Scientist: The target is an HTH cro/C1-type domain-containing protein from Thermoplasmata, possibly just one domain of it, and the binder is an antibody Fv.

The target sequence is: MTFKTPCEKIVWNLLPAIRRELAISLINKQKLSQKEVAEKLGISEAAVSRYINGKRGGLGILKNEKVKNQIDKSAKKIINGNEEIVIKETCQVCKLLQTNEILIDIA

The starting Fv is: VH: QVQLVQSGSELKKPGASVKVSCKASEYTFTDYAMNWVKQAPGQGFEWMGWINTDTGKPTYAQGFTGRFVFSLDTSVSTAYLQISSLKAEDTATYYCANDYYYVIYYWGQGTTVTVSS VL: DVVMTQTPPSLPVNPGEPASISCRSSQSLVDSWGDTYLHWYLQKPGQSPQLLIYKASNRASGVPDRFSGSGSGTDFTLKISWVEAEDVGVYFCSQDYELPETFGGGTKLEIK

Predicted structure:
Amino acid sequence: MTFKTPCEKIVWNLLPAIRRELAISLINKQKLSQKEVAEKLGISEAAVSRYINGKRGGLGILKNEKVKNQIDKSAKKIINGNEEIVIKETCQVCKLLQTNEILIDIA
Amino acid sequence: QVQLVQSGSELKKPGASVKVSCKASEYTFTDYAMNWVKQAPGQGFEWMGWINTDTGKPTYAQGFTGRFVFSLDTSVSTAYLQISSLKAEDTATYYCANDYYYVIYYWGQGTTVTVSS
Amino acid sequence: DVVMTQTPPSLPVNPGEPASISCRSSQSLVDSWGDTYLHWYLQKPGQSPQLLIYKASNRASGVPDRFSGSGSGTDFTLKISWVEAEDVGVYFCSQDYELPETFGGGTKLEIK
Repeated sequence: MTFKTPCEKIVWNLLPAIRRELAISLINKQKLSQKEVAEKLGISEAAVSRYINGKRGGLGILKNEKVKNQIDKSAKKIINGNEEIVIKETCQVCKLLQTNEILIDIA
Repeated sequence: QVQLVQSGSELKKPGASVKVSCKASEYTFTDYAMNWVKQAPGQGFEWMGWINTDTGKPTYAQGFTGRFVFSLDTSVSTAYLQISSLKAEDTATYYCANDYYYVIYYWGQGTTVTVSS
Repeated sequence: DVVMTQTPPSLPVNPGEPASISCRSSQSLVDSWGDTYLHWYLQKPGQSPQLLIYKASNRASGVPDRFSGSGSGTDFTLKISWVEAEDVGVYFCSQDYELPETFGGGTKLEIK
């Protein structure tokens, strides 16, 4: 099964940043294991570990309080959702970043 | 251009310690993890682990959970690899390499550690 | 651990001819989003490795378009459409789908 989001054409590095912050919220606030996070987000356990422990969020998306709150809200919805919820919530964070003119230079 | 400059090669006796430095420039050091990779003579690469450059939390591959310590000095944008109780099998070239675009991207020039009696 | 098997171990070619290097993984490297965790590096003589291709098919910055990557699941290919003298070195595939990250054994490209 291949997940897809309508937002994936906007900023190619934005999706990894959003996935990272969702993964951190799922582990820290929703208390999922890394394996459970990998399953929920549709990524490998190694990718979760890279997001949690290796690559930090130098993108600055959590500096905006609306984005912080949306990440935590979206993570909570993902716990009880299916792949459609994961795609919807990821896109909602992406739209919020665009709406608030939060530009992230990942290059 | 991103640069990772490592300390010079070292000749050590078994049982000694070595500390390899890796100084980063031309990017924000704390934005990307730093990996360490071993290349023994005539062999391929072996991933040793990485360190989160923001929190200082290391992650070690299974074979590197003992005598190997990753550390940082963020004030000078430098990562360190310390190897204690050196053994002959530690003879290798050690590379630092950063995570850039969520993949190991830029590599240091390597530091050769030779352990001999 | 994911085993990465590279072929051939040595690849002599004439300048101007194409070259092809194969890499096979012991398990799929593709996630639910379709991202492929397979990368290619070149280590030129006396130099540190440089990234050529990331996520199977994307050229890293500054890499000539004569280098291309392809493949799916467990079978991957690096192609050089015409070999130049500066391409000499050892080519490695790697995976970071599963930890520990692992590397292929390398392919030494030489000019005949």

What is the site like?

Colleague: It spans helices and loops, with the positively charged Arg19, Arg50 and Arg56 among small and nonpolar residues. Antibody residues carry H: or L: for heavy or light chain and are numbered sequentially along each; unprefixed residues are the target's. Every structure and change in binding here is computed, and none is measured.

Scientist: What happens with L:tyrosine 97 to valine?

Colleague: It is a large predicted loss. In CDR-L3, the tyrosine rests against Ser44 and hydrogen-bonds to it through the backbone. Short, branched valine may not replace that ring, but the modelled complex is too uncertain to show why.

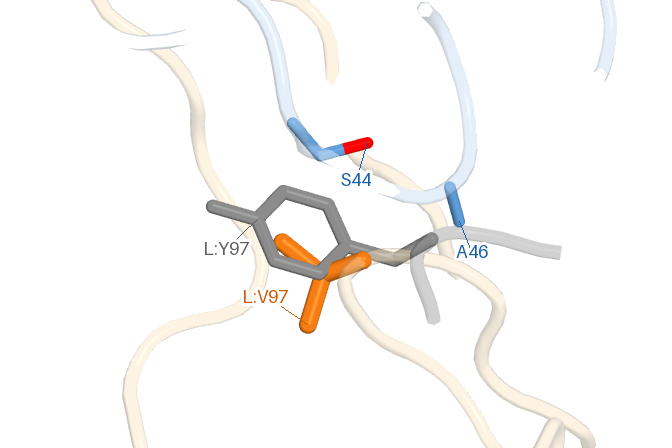
L:tyrosine 97 to valine near Ser44 and Ala46, with the old side chain gray, the new one orange and target residues blue. Only one of the repeated predictions is pictured each time, with dashes for its possible hydrogen bonds; the description keeps to bonds found in a majority of the models.

Scientist: And L:aspartate 31 to glutamate with L:aspartate 96 to asparagine?

Colleague: The pair comes out far behind in the prediction. L:Asp31, in CDR-L1, lies against Ile43, while L:Asp96 forms a salt bridge with Arg50. One substitution adds length and the other removes charge; with no reliable placement of the antibody, neither can be singled out.

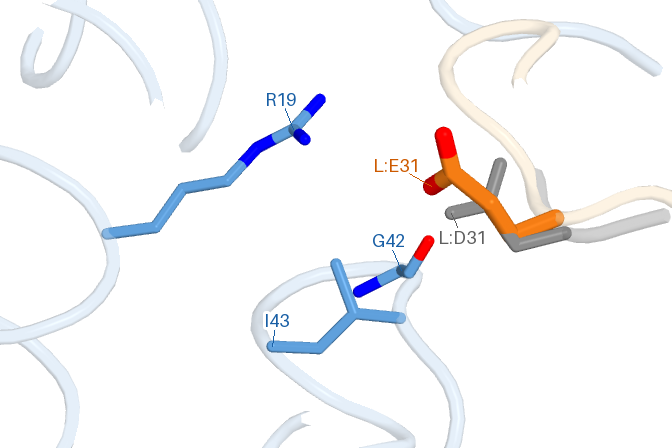
L:aspartate 31 to glutamate near Arg19, Gly42 and Ile43.

Scientist: What about H:asparagine 52 to leucine, in CDR-H2?

Colleague: Predicted affinity decreases sharply. The asparagine only grazes Ile52, Asn53, Gly54 and Arg56, and the variant's position is uncertain. Those contacts explain little, though a small polar group may suit this spot.

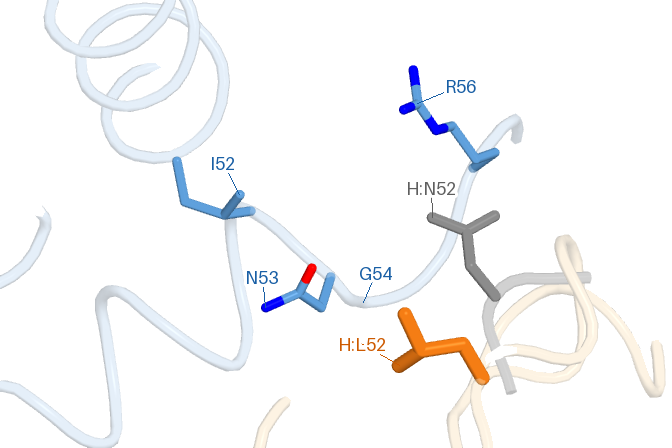
H:asparagine 52 to leucine near Ile52, Asn53, Gly54 and Arg56.

Scientist: How does L:aspartate 96 to phenylalanine fare?

Colleague: The prediction is about level. The salt bridge to Arg50 goes, but the ring lies against that arginine, perhaps compensating. This charge appears replaceable. The starting Fv remains the working design.

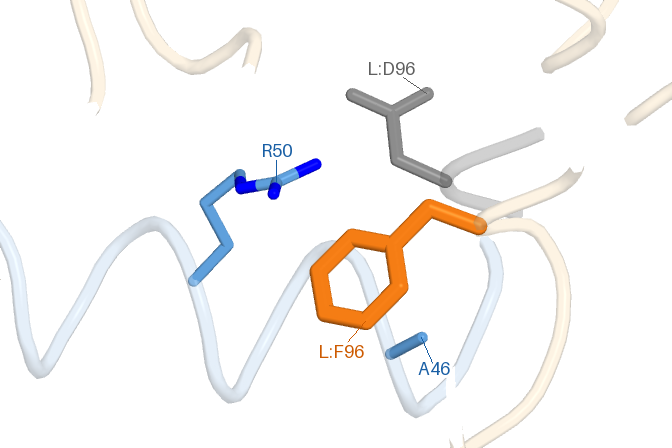
L:aspartate 96 to phenylalanine near Ala46 and Arg50.

Scientist: And H:aspartate 54 to tyrosine?

Colleague: It is expected to hurt. Tyrosine still touches Arg56 but cannot keep the aspartate's salt bridge, and H:Asp31 loses its own bridge to that arginine. This basic loop seems to prefer an acidic partner.

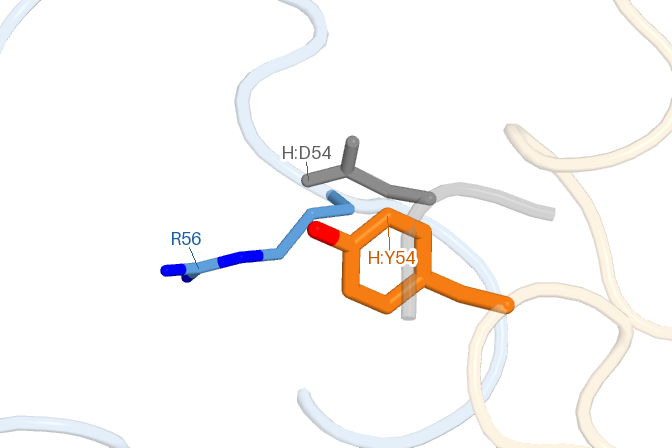
H:aspartate 54 to tyrosine beside Arg56.

Scientist: What of H:tyrosine 32 to leucine with L:glutamate 101 to tryptophan?

Colleague: That is a predicted gain, and both enter the working design. In CDR-L3, tryptophan trades a salt bridge with Arg50 for packing against Arg50 and Ala46, and H:Tyr102 gains a backbone hydrogen bond to Arg50. Neither residue at H:32 touches the target steadily. A broad ring suits an arginine's flat charged group, but this step cannot separate the substitutions.

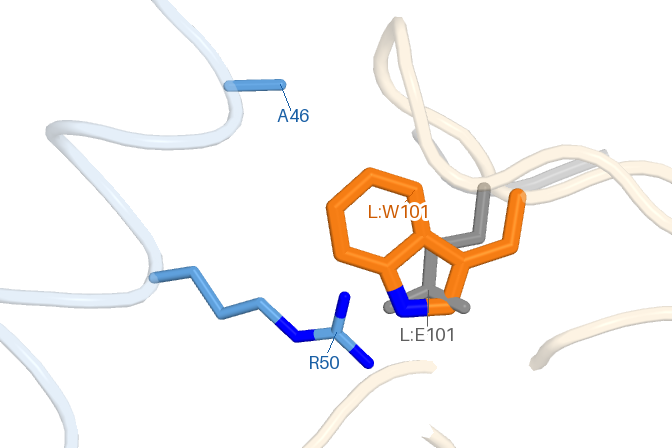
L:glutamate 101 to tryptophan near Ala46 and Arg50.

Scientist: What about H:tryptophan 50 to phenylalanine with L:tryptophan 33 to isoleucine?

Colleague: Together they are expected to hurt badly. H:Trp50 covers Ser49, Arg50 and Asn53. L:Trp33 nestles among Phe3, Arg19, Val86, Ile87 and Thr90, hydrogen-bonding to the Leu41 backbone. Smaller side chains probably leave gaps, although the variant cannot be placed with confidence.

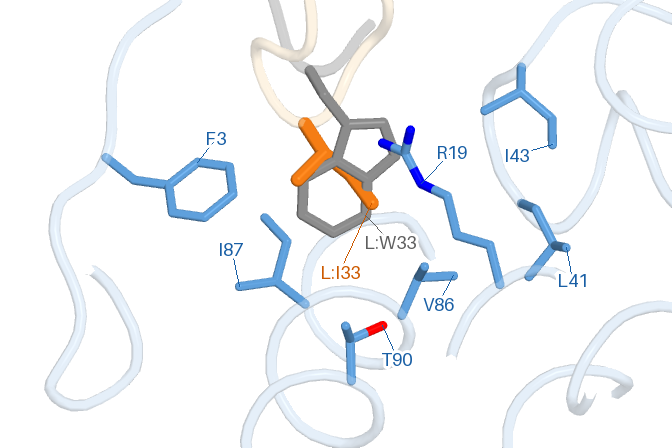
L:tryptophan 33 to isoleucine among Phe3, Arg19, Leu41, Val86, Ile87 and Thr90.

Scientist: And H:asparagine 52 to phenylalanine with L:tyrosine 97 to arginine?

Colleague: The predicted loss is large. Phenylalanine touches Asn53 but lacks the asparagine's hydrogen bond to its backbone, and H:Trp50 loses contact with Ser49 and Asn53, suggesting crowding. Arginine keeps the backbone bond to Ser44 without the tyrosine's packing. Either could be responsible.

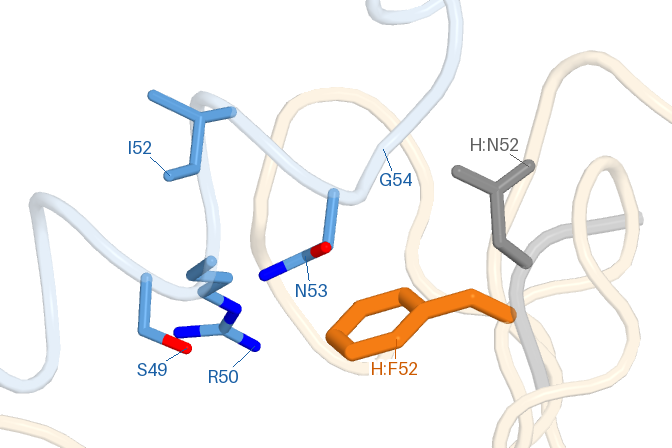
H:asparagine 52 to phenylalanine near Ser49, Arg50, Asn53 and Gly54.

Scientist: What does H:alanine 33 to leucine do?

Colleague: It comes out ahead in the prediction and joins the working design. This CDR-H1 alanine only brushes Gly54, whereas leucine reaches Arg50 and Asn53, apparently filling spare room. H:Asp31 also forms a salt bridge with Arg56, and H:Tyr101 a hydrogen bond with Asn13.

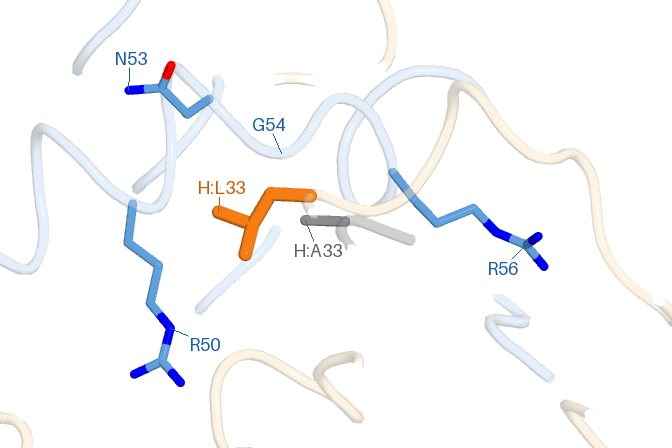
H:alanine 33 to leucine near Arg50, Asn53, Gly54 and Arg56.

Scientist: And H:tyrosine 102 to phenylalanine with L:tryptophan 33 to tyrosine?

Colleague: Predicted affinity decreases. In CDR-H3, phenylalanine stays against Pro16, Arg50 and Tyr51 but loses the hydrogen bond to the Arg56 backbone. L:Tyr33 keeps the Leu41 bond yet no longer reaches Val86, Ile87 or Thr90. Uncovering that largely nonpolar patch could be costly, though both substitutions may contribute.

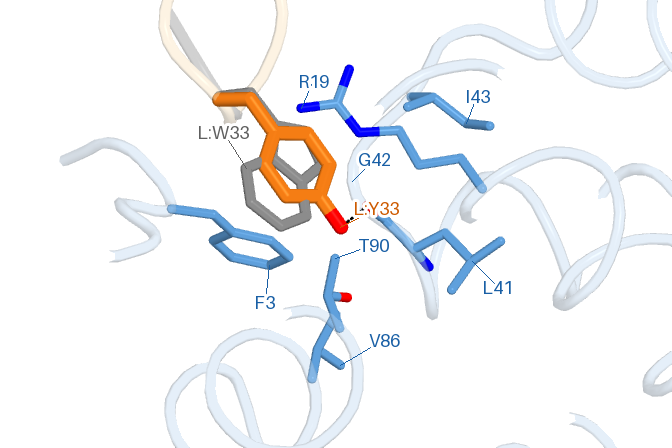
L:tryptophan 33 to tyrosine near Phe3, Arg19, Leu41, Val86 and Thr90.

Scientist: What about H:leucine 32 to tyrosine with H:tyrosine 101 to serine?

Colleague: Predicted binding hardly moves, and neither is kept. Both residues at H:32 lie against Arg56. Serine retains contact with Trp12 but gives up Asn13 and Ile106, so those contacts may count for little.

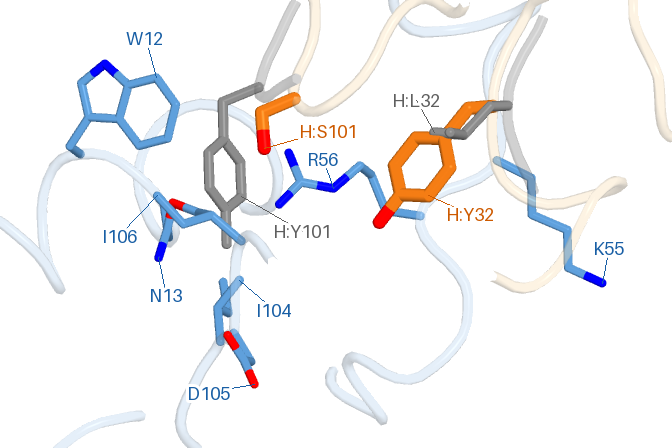
H:tyrosine 101 to serine and H:leucine 32 to tyrosine, with Trp12, Asn13, Arg56 and Ile106.

Scientist: And L:aspartate 31 to asparagine with L:aspartate 35 to glutamate?

Colleague: Predicted affinity increases, so the working design takes both. Asparagine skims Gly42 and Ile43 as aspartate does, and now Arg19 too. Glutamate preserves the salt bridge to Arg19, while L:Trp33 adds contact with Gly42. A longer acid with a neutral neighbour may settle CDR-L1 better, but the contacts change too little to say.

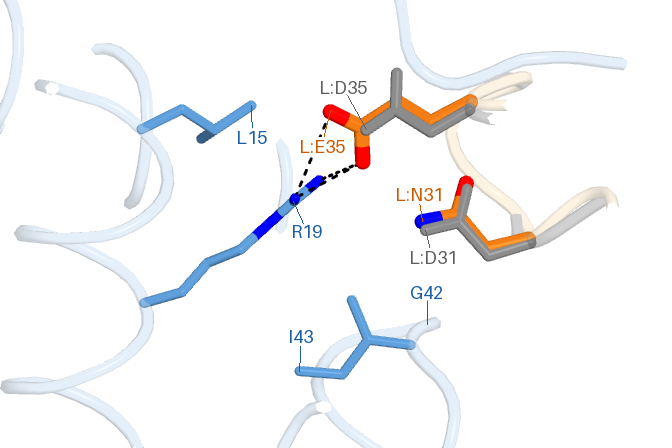
L:aspartate 31 to asparagine and L:aspartate 35 to glutamate near Leu15, Arg19, Gly42 and Ile43.

Scientist: How about H:tryptophan 50 to phenylalanine with H:tyrosine 102 to lysine?

Colleague: They come out well behind in the prediction, and the antibody shifts. Phenylalanine loses Arg50 and scarcely reaches Ser49 and Asn53. Lysine keeps Pro16 and the backbone bond to Arg50, but loses the ring's packing against Arg50, Tyr51 and Gly57. Its positive charge may also sit poorly among arginines.

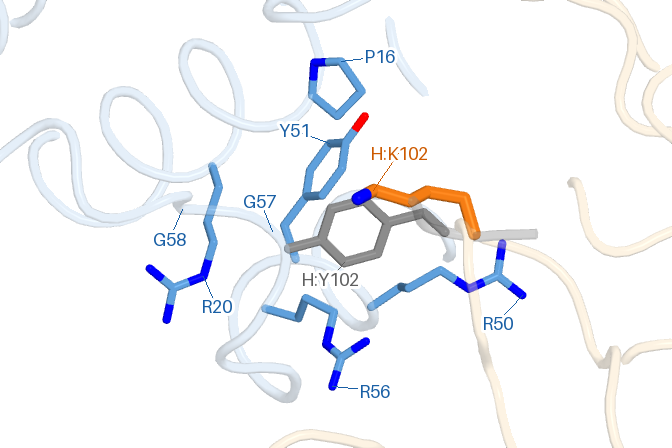
H:tyrosine 102 to lysine near Pro16, Arg20, Arg50, Tyr51 and Gly57.

Scientist: And H:tyrosine 100 to methionine with L:tyrosine 97 to histidine?

Colleague: There is no clear predicted change, and the working design stands. Methionine gives up the contact with Trp12. Histidine keeps the backbone bond to Ser44 but loses the packing, so that packing alone seems not to explain the earlier losses at L:97.

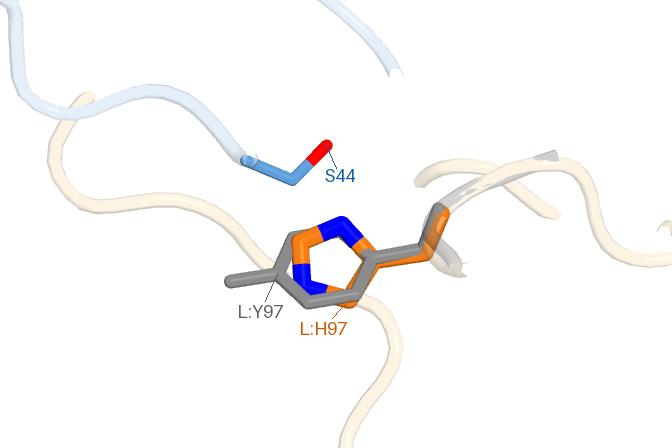
L:tyrosine 97 to histidine beside Ser44.

Scientist: What of H:tyrosine 102 to glycine with L:serine 32 to valine?

Colleague: This step is a predicted loss. Glycine retains only the backbone bond to Arg50, presumably leaving the ring's space empty. Valine keeps the serine's backbone bond to Gly42 and touches Glu83, but loses Phe3. The cost could come from either.

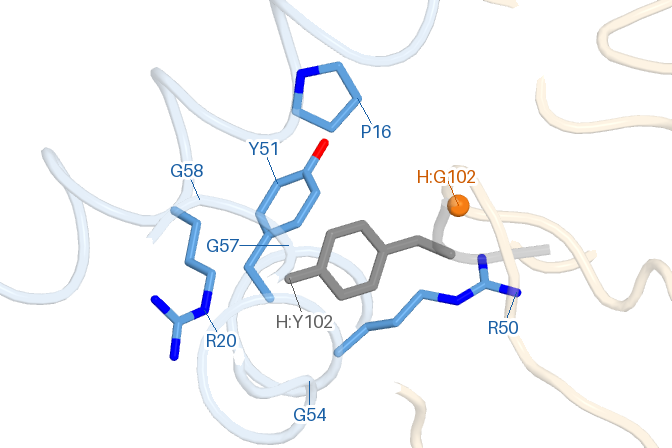
H:tyrosine 102 to glycine near Pro16, Arg50, Tyr51, Gly54 and Gly57.

Scientist: And H:leucine 32 to tyrosine with H:tyrosine 102 to phenylalanine?

Colleague: The prediction is essentially unchanged, and neither is carried forward. H:Tyr32 meets Arg56 as leucine does. Phenylalanine drops the hydrogen bonds to the Gly54 and Gly57 backbones but stays against Pro16, Arg50 and Tyr51. The ring seems to matter more than its hydroxyl, which points to L:Tyr33 as the likelier cause of the earlier loss involving H:Phe102.

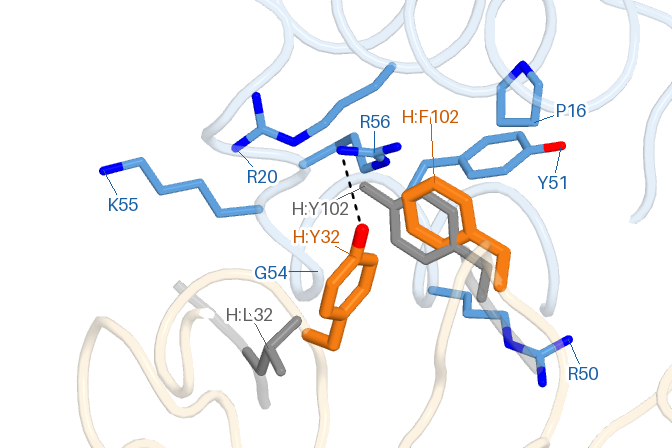
H:tyrosine 102 to phenylalanine and H:leucine 32 to tyrosine, with Pro16, Arg50, Tyr51, Gly54 and Arg56.

Scientist: Which design is best overall?

Colleague: The one carrying H:Leu32, H:Leu33, L:Asn31, L:Glu35 and L:Trp101. It comes out far ahead of the start in the prediction, with a confidently modelled interface.

Its sequence is: VH: QVQLVQSGSELKKPGASVKVSCKASEYTFTDLLMNWVKQAPGQGFEWMGWINTDTGKPTYAQGFTGRFVFSLDTSVSTAYLQISSLKAEDTATYYCANDYYYVIYYWGQGTTVTVSS VL: DVVMTQTPPSLPVNPGEPASISCRSSQSLVNSWGETYLHWYLQKPGQSPQLLIYKASNRASGVPDRFSGSGSGTDFTLKISWVEAEDVGVYFCSQDYELPWTFGGGTKLEIK

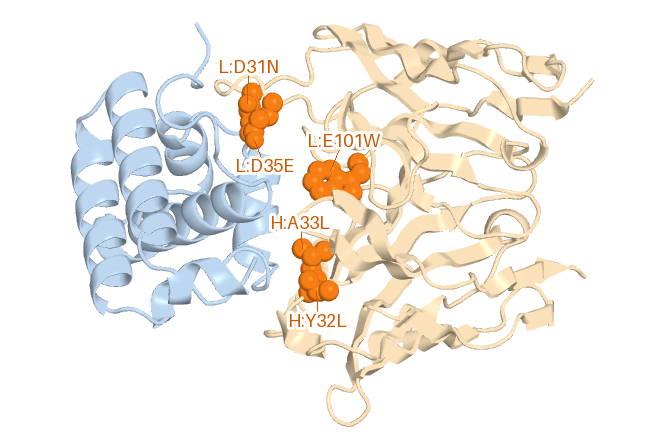
The whole final complex, with the target pale blue, the binder pale orange and side chains that differ from the start as orange spheres.

Scientist: So what does this target want from a binder?

Colleague: The predictions favor surrounding Arg50 with bulky side chains: H:Leu33, H:Trp50, L:Trp101 and an aromatic ring at H:102, with H:Asp99 and L:Asp96 supplying salt bridges. They favor tryptophan at L:33 for the patch around Val86 and Ile87, and acids at H:54 and L:35 facing the Lys55–Arg56 loop and Arg19. Small, polar asparagine suits H:52, and tyrosine or histidine suits L:97. H:32, H:100 and H:101 look more tolerant.

They argue against hydrophobic replacements at H:52, tyrosine at H:54 and valine at L:97. Shrinking H:Trp50 or L:Trp33, or removing the ring at H:102, also looks unfavorable, though that evidence comes from paired substitutions.